# Side-chain swaps in a minibinder for an Acidobacteriaceae DsbD-domain protein

The target was the thiol:disulfide interchange protein DsbD N-terminal domain-containing protein from Acidobacteriaceae.

Target sequence: MKLFALAAFLAASAVPMGRAQDVAFENASKPKTYLVYAAEPQTIAAGKRAVVELHFKVQDGFHVNSHTPKSELLIPTNLKLDAADGVKAAALEYPAGVPYSFSFEPNEKLDVYQGAFIVKLPVMATRGEHVLTGTLRYQACDHAACYPPKTLPVQVMFTAK

Starting minibinder: GKKKKIKLNDLVLFVTMFLFQANYVNEEGYEKIKKKMLKILKEAGNLEEAKEIIKEVIEEEKERGADDKKALKLLEEIKKELEKE

A model of the two together, with the target as the first chain:
Amino acid sequence: MKLFALAAFLAASAVPMGRAQDVAFENASKPKTYLVYAAEPQTIAAGKRAVVELHFKVQDGFHVNSHTPKSELLIPTNLKLDAADGVKAAALEYPAGVPYSFSFEPNEKLDVYQGAFIVKLPVMATRGEHVLTGTLRYQACDHAACYPPKTLPVQVMFTAK
Amino acid sequence: GKKKKIKLNDLVLFVTMFLFQANYVNEEGYEKIKKKMLKILKEAGNLEEAKEIIKEVIEEEKERGADDKKALKLLEEIKKELEKE
């Protein structure tokens, strides 16, 4: 049987060299991001309950754990926003993910985000322009591996009229 | 009965998916991760491939210069347990 020799060959020759070249190239030109945030200014009614939307996109070929990944042993996608004067925020509302499972545990469904997803921020804000800052923590995976968790800075801009 | 051989790619995904949480959980969570990883790696259907994956992931973590020592500690403990087999 050549499985042991083939696996050792793949691990020693193909994977380290290919991965090292790919990582070095990406690191040399630009930090790799698996998840991006689309900041577009929004308008809401002042002094009334409103919802501000935060739009994220998981890059093609990747997935991240949802906010409720169905296991306490997994790193959830979690947004933290700083407090700001004139903005009273309620709990963030995360969307449901899609099911994911390993082939060897098909009945153990995990919950992931792929592609675009929106986190909703219920707010009541005073009249004027507002900017909230914060961070999104997430762990991304592709078809080959999962990577160390990363933090994405976010900026939420809206006008209350 | 019958052992099913787990694909190498799925083992790498599994190990890396749970590994980094070791840095953020309490002792009970750490032991749960360790137990889950050992169970799957021992059931992989090819123990020598599982040992090689763990060694490779250890080297990747050392090369990364990671500050999170509990993930590396977990990998070293997993390696030691697999070598008893």
């Amino acid at each position: 049987m050549k499985l042991f020799a083939l696996a050792a060959f793949l691990a020693a020759s193909a994977v380290p060299m290919g991965r090292a070249q790919d990582v070095a190239f990406e690191n040399a030109s630009k930090p790799k991001t698996y998840l991006v945030y689309a900041a577009e200014p929004q308008t809401i009614a002042a002094g009334k309950r409103a919802v501000v939307e935060l739009h994220f996109k998981v890059q093609d070929g990747f997935h991240v754990n949802s906010h409720t990944p169905k296991s306490e042993l997994l790193i959830p996608t979690n947004l933290k926003l700083d407090a700001a004067d004139g903005v009273k925020a309620a709990a963030l509302e995360y969307p449901a993910g899609v099911p994911y499972s390993f082939s060897f545990e098909p009945n153990e469904k995990l919950d992931v985000y792929q592609g675009a997803f929106i986190v909703k921020l219920p707010v009541m804000a005073t009249r004027g322009e507002h900017v909230l800052t914060g961070t999104l923590r997430y762990q991304a995976c592709d078809h080959a591996a999962c990577y160390p968790p990363k933090t994405l800075p976010v900026q939420v801009m809206f006008t209350a009229k | 009965g019958k052992k099913k051989k787990i694909k190498l790619n799925d083992l790498v995904l599994f190990v890396t998916m749970f590994l980094f949480q070791a840095n953020y959980v309490n002792e009970e969570g750490y032991e749960k991760i360790k137990k889950k990883m050992l169970k799957i790696l021992k059931e992989a259907g090819n123990l020598e491939e599982a040992k090689e994956i763990i060694k490779e992931v250890i080297e990747e973590e050392k090369e990364r210069g990671a500050d999170d020592k509990k993930a590396l500690k977990l990998l070293e403990e997993i390696k030691k347990e697999l070598e008893k087999e």

All structures and binding changes described here were computed, and none was measured in the lab.

## The first helix and the rim

The first candidate changed binder leucine 13 to aspartate and was predicted to diminish binding sharply. Leu13, in the first helix, had packed against target His143, Ala144 and Ala145, but the variant had no reliable binding pose. Burying a charge against this largely nonpolar loop was probably costly.

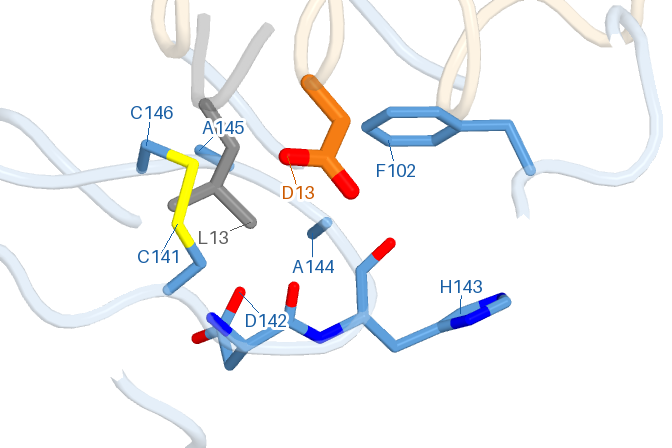
Leucine 13 to aspartate near target His143, Ala144 and Ala145, with the old side chain gray, the new one orange and target residues blue. Throughout, dashed lines are the polar contacts of just the one model drawn; a bond that most other predictions lack is treated as absent in the text.

Swapping arginine 64 to methionine, in the binder's third helix, diminished predicted binding. Arg64 had rested on target Pro148, whereas methionine made no lasting contact. The binder shifted, and its Lys32 and Lys36 lost contacts with target Leu73 and Glu105, respectively. The long arginine may have steadied this edge.

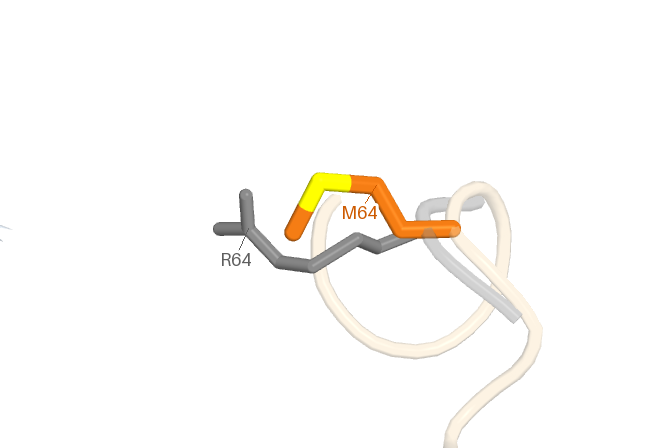
Arginine 64 to methionine, with the old binder laid onto the new pose and no target residue close enough to draw.

With methionine 17 to tryptophan, predicted binding fell steeply. The binder's Met17 had nestled among target Leu74, Phe102, Leu110 and Cys146, and tryptophan left no dependable pose. A flexible methionine can adapt to a pocket that a broad, rigid ring probably could not enter.

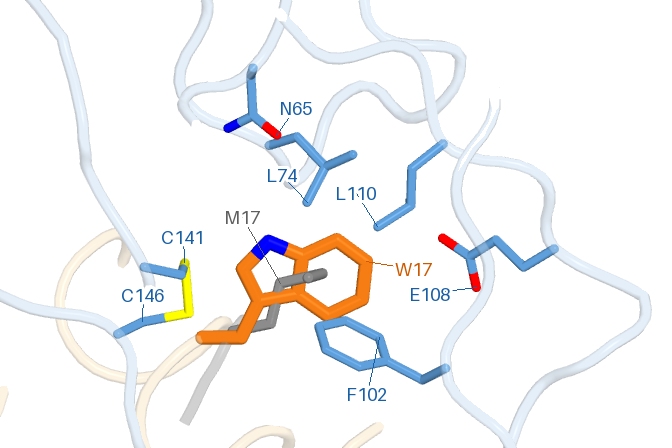
Methionine 17 to tryptophan among target Leu74, Phe102, Leu110 and Cys146.

Changing asparagine 9 to isoleucine left predicted binding about the same. This first-helix position traded a hydrogen bond to the backbone of target His143 for packing on Ala144. The pose moved, costing binder Asp10, Gln21 and Tyr24 some contacts, yet the new arrangement apparently served about as well. The starting design remained the best design so far.

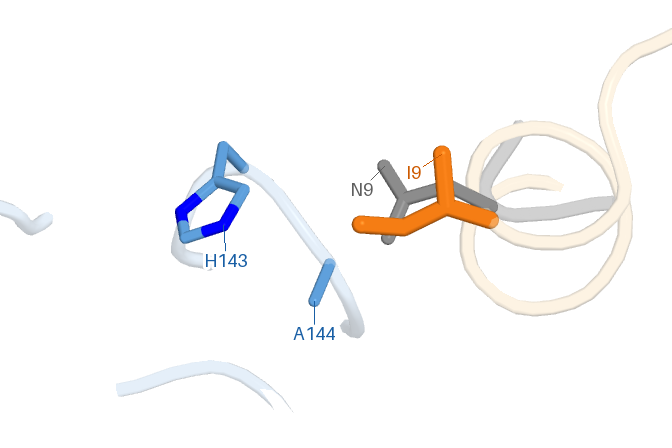
Asparagine 9 to isoleucine near target His143 and Ala144, with the old binder laid onto the new pose.

The swap of phenylalanine 20 to arginine was predicted to diminish binding greatly. Binder Phe20 had lain against target Tyr147, Pro148 and Pro149, and the variant could not be placed with confidence. Aromatic faces pack well on proline rings, and a flexible, charged chain was probably a poor substitute.

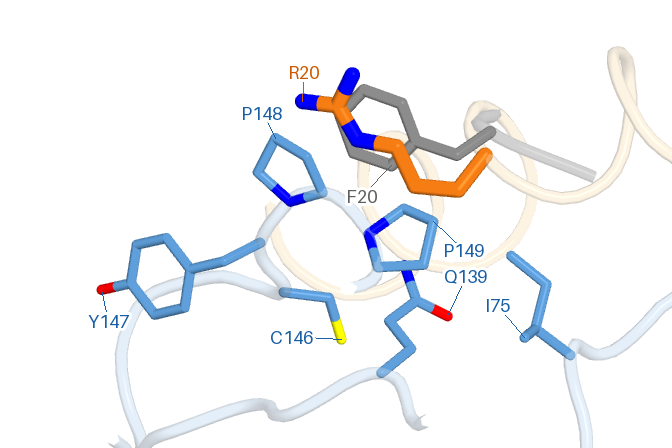
Phenylalanine 20 to arginine near target Tyr147, Pro148 and Pro149, with the variant laid onto the earlier pose.

## Around target Leu73

Phenylalanine 18 to leucine diminished predicted binding. Binder Phe18 had touched both target Leu73 and Leu74, while leucine reached only Leu73. Binder Phe14 also left target Phe102, and binder Lys32 left target Leu73. The smaller side chain seemed to underfill this hydrophobic patch.

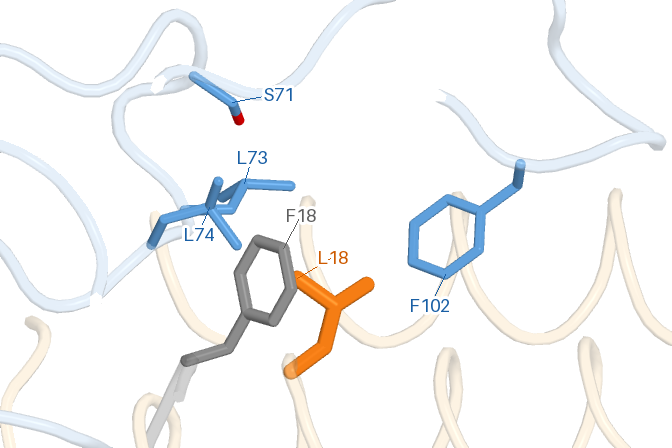
Phenylalanine 18 to leucine beside target Leu73, Leu74 and Phe102.

The next candidate, glutamine 21 to phenylalanine, brought a large predicted loss of binding. Binder Gln21 had packed on target Leu73 and Ile75, but no convincing pose emerged with phenylalanine. Despite the nonpolar neighbors, the site may have needed a slender chain with a polar tip.

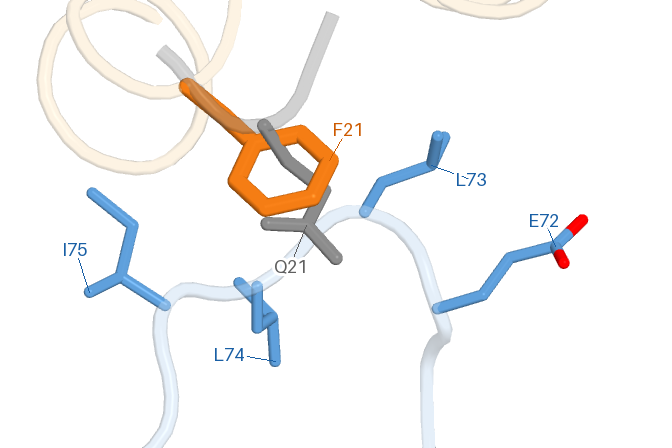
Glutamine 21 to phenylalanine beside target Glu72, Leu73, Leu74 and Ile75.

Swapping isoleucine 33 to proline was predicted to diminish binding severely. Ile33 had met target Leu73 from the binder's second helix, and the variant's placement was uncertain. Proline lacks the backbone hydrogen that a helix uses for bonding, so it may have distorted the binder as well as removing the packing.

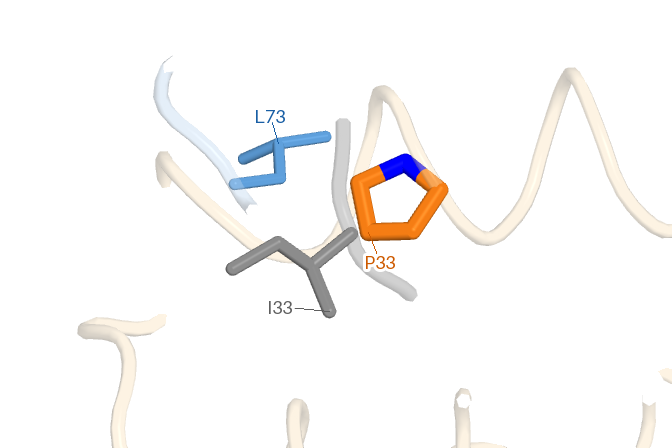
Isoleucine 33 to proline next to target Leu73.

For phenylalanine 18 to serine, the predicted drop in binding was large. The binder's ring had covered target Leu73 and Leu74, and small, polar serine gave no trustworthy pose. Together with the milder loss from leucine, this suggested that both size and hydrophobicity mattered here.

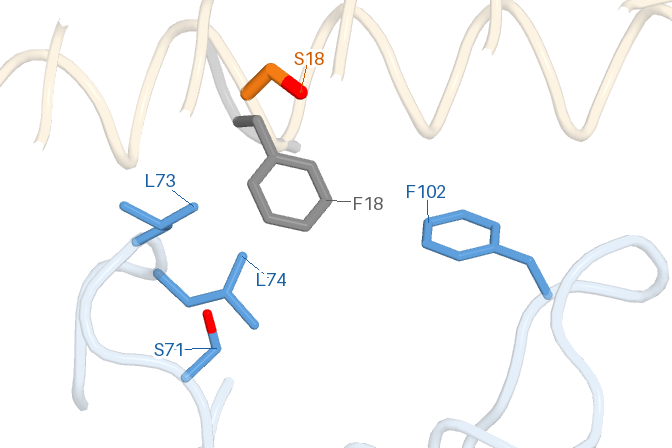
Phenylalanine 18 to serine near target Leu73 and Leu74, with the variant laid onto the earlier pose.

## The edges of the interface

Glutamate 43 to arginine was predicted to boost binding greatly. Glu43, in a binder loop, had made no stable target contact. Arginine hydrogen-bonded to the backbone of target Phe104 and formed a salt bridge with Glu105, so reversing the charge plausibly suited this acidic edge. Binder Lys36 gave up its own bridge to target Glu105, and binder Asp10 lost its hydrogen bond to target Ser103. This candidate became the best design so far, and later swaps kept Arg43.

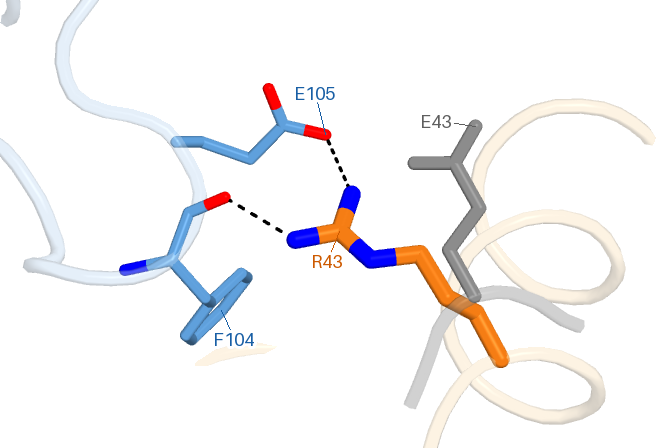
Glutamate 43 to arginine beside target Phe104 and Glu105.

Changing tyrosine 24 to lysine diminished predicted binding. In the binder's first helix, Tyr24 had packed on target Ile75, Arg137 and Pro149. Lysine gave up that packing and put a positive charge near Arg137, which probably added repulsion.

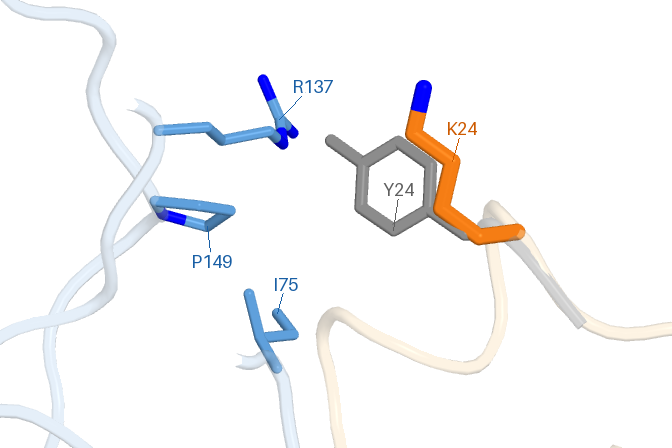
Tyrosine 24 to lysine near target Ile75, Arg137 and Pro149.

Predicted binding barely moved with glutamate 52 to tryptophan. Glu52, in the binder's third helix, had no regular partner, while tryptophan packed on Phe9 near the target's N-terminus. Binder Asp10 and Leu13 also regained contacts with target Ser103 and His143, respectively. These additions brought no clear benefit, and the swap was not kept.

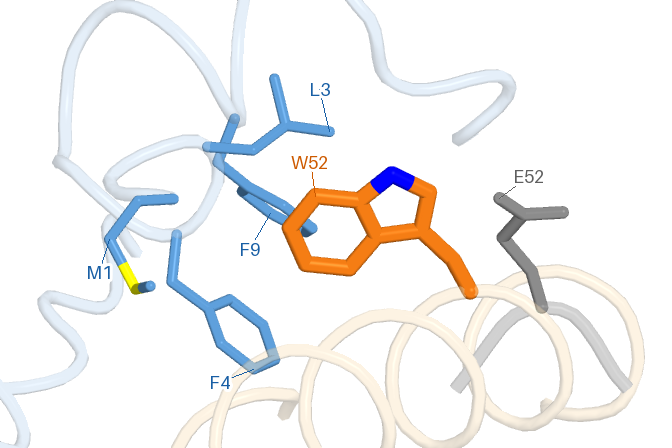
Glutamate 52 to tryptophan near target Met1, Leu3, Phe4 and Phe9.

Glutamate 60 to asparagine, in the same helix, also left predicted binding essentially unchanged. Binder Glu60 had only grazed target Phe4 and Phe25, and asparagine made no persistent contact. There was probably little to lose, and Glu60 stayed.

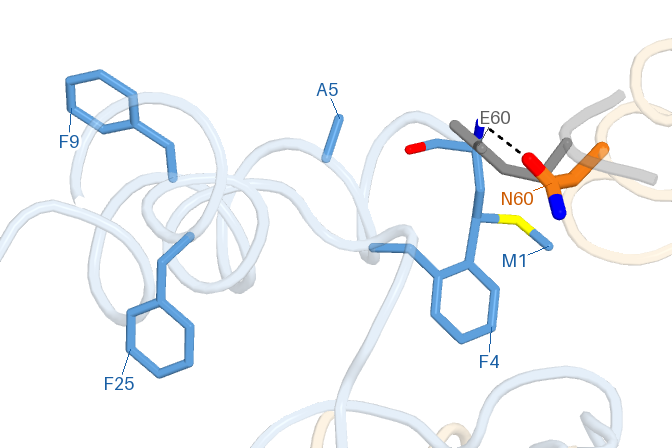
Glutamate 60 to asparagine near target Phe4 and Phe25.

## The target loop from Glu72 to Ile75

The candidate carrying lysine 32 to leucine was predicted to diminish binding. From the binder's second helix, Lys32 had packed on target Leu73 and formed a salt bridge with Glu72. Leucine kept only the packing, suggesting that the charge was useful. Elsewhere, binder Phe14 gained contacts with target Glu105 and Glu108, while binder Tyr24 lost target Ile75.

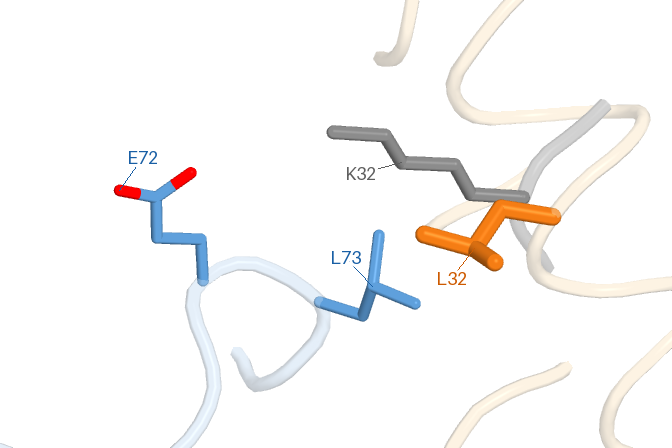
Lysine 32 to leucine beside target Glu72 and Leu73.

Swapping glutamine 21 to lysine boosted predicted binding. In the best design so far, binder Gln21 had packed on target Leu73 and Ile75 and hydrogen-bonded to the backbone of Leu74. Lysine kept these interactions, added packing on Leu74 and also bonded to the backbone of Glu72. Unlike phenylalanine, it could apparently lie along the nonpolar side chains while offering its tip to backbone oxygens.

Across the interface, binder Asp10, Val12 and Leu13 picked up target Ser103, Ala145 and His143, respectively. Binder Leu13 lost a contact with target Phe102, and binder Arg43 lost its salt bridge. With both Lys21 and Arg43, this candidate became the best design so far.

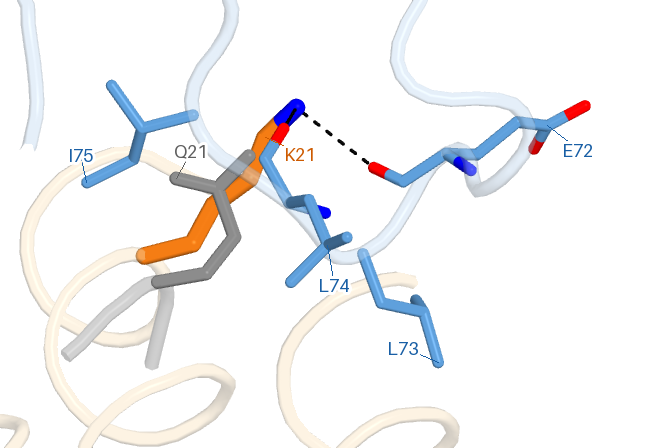
Glutamine 21 to lysine along target Glu72, Leu73, Leu74 and Ile75.

## The binder's N-terminal end

Lysine 4 to arginine made no appreciable difference to predicted binding. Neither side chain held a contact with the target from this binder loop, and the charge stayed the same. Lys4 was retained.

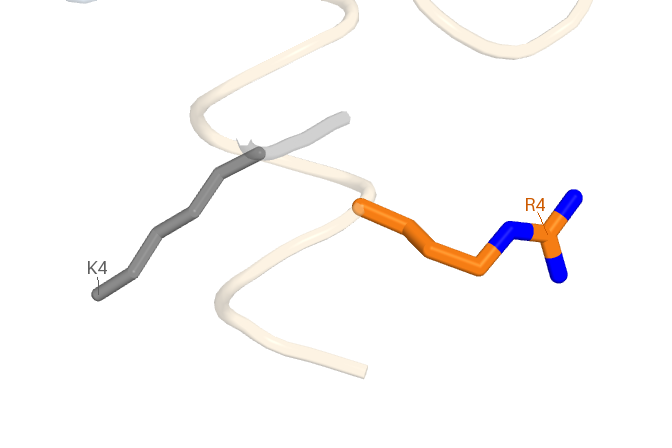
Lysine 4 to arginine, with the old binder laid onto the new pose and no target residue close enough to draw.

Changing leucine 13 to phenylalanine was predicted to diminish binding. Binder Leu13 had packed on target His143, Ala144 and Ala145. Phenylalanine left His143, kept the alanines, reached His63, Phe102, Leu110, Cys141 and Cys146, and made a backbone hydrogen bond with Ala144. Binder Met17 regained target Leu110, and binder Arg43 recovered its salt bridge.

However, binder Asn9 and Asp10 lost their hydrogen bonds, and binder Val12 left target Ala145. The ring may have gained its wider reach by unsettling its neighbors. With the aspartate result, this pointed to a medium-sized nonpolar residue at position 13.

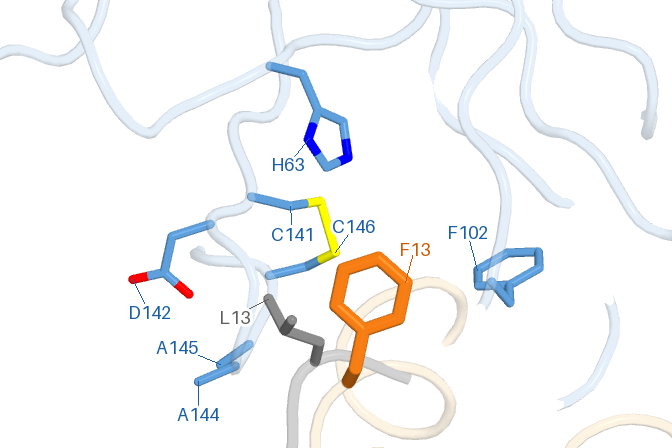
Leucine 13 to phenylalanine among target His63, Phe102, Cys141, Ala144, Ala145 and Cys146.

## What this target wants from a binder

The best design overall combined glutamate 43 to arginine with glutamine 21 to lysine. It had a confidently modelled interface and was predicted to bind far better than the starting design.

Final minibinder: GKKKKIKLNDLVLFVTMFLFKANYVNEEGYEKIKKKMLKILKRAGNLEEAKEIIKEVIEEEKERGADDKKALKLLEEIKKELEKE

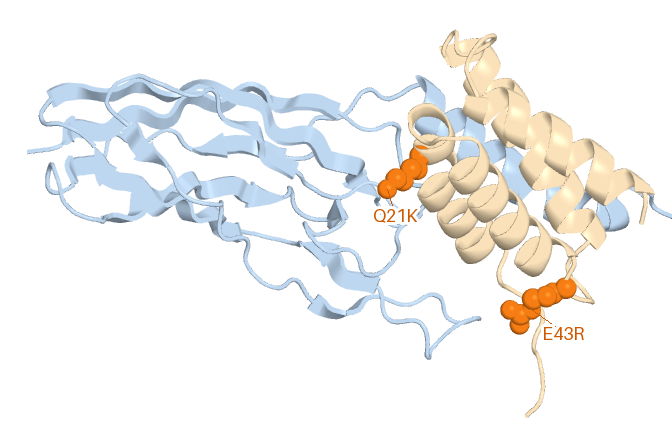
The whole final complex, with the target pale blue, the binder pale orange and the side chains that differ from the start as orange spheres.

The predictions favored a closely fitted hydrophobic face on the binder's first helix. That meant leucine at 13 against target His143 to Ala145, flexible methionine at 17, and aromatic rings at 18, 20 and 24 over the target patches around Leu73, Ile75 and Pro149. Binder Ile33 and Arg64 supported this face from the other helices. Binder Ile6, Asp10, Phe14 and Ile40 met target Phe104, and binder Thr16 bonded to target Gln139 and Cys146, though these positions went untested.

Around that core, the predictions favored long, positively charged side chains: lysine at 21 to reach the target backbone, lysine at 32 near target Glu72, and arginine at 43 near target Glu105. Neither Lys32 nor Arg43 held a steady contact in the final model, so their value may lie partly in general attraction to acidic surfaces.

The predictions disfavored charges in place of the hydrophobic residues at 13, 20 and 24, larger rings at 13, 17 and 21, smaller side chains at 18, proline at 33, and the nonpolar replacements tried at 32 and 64. The swaps at 4, 9, 52 and 60 changed little, and extra contacts alone did not ensure better predicted binding.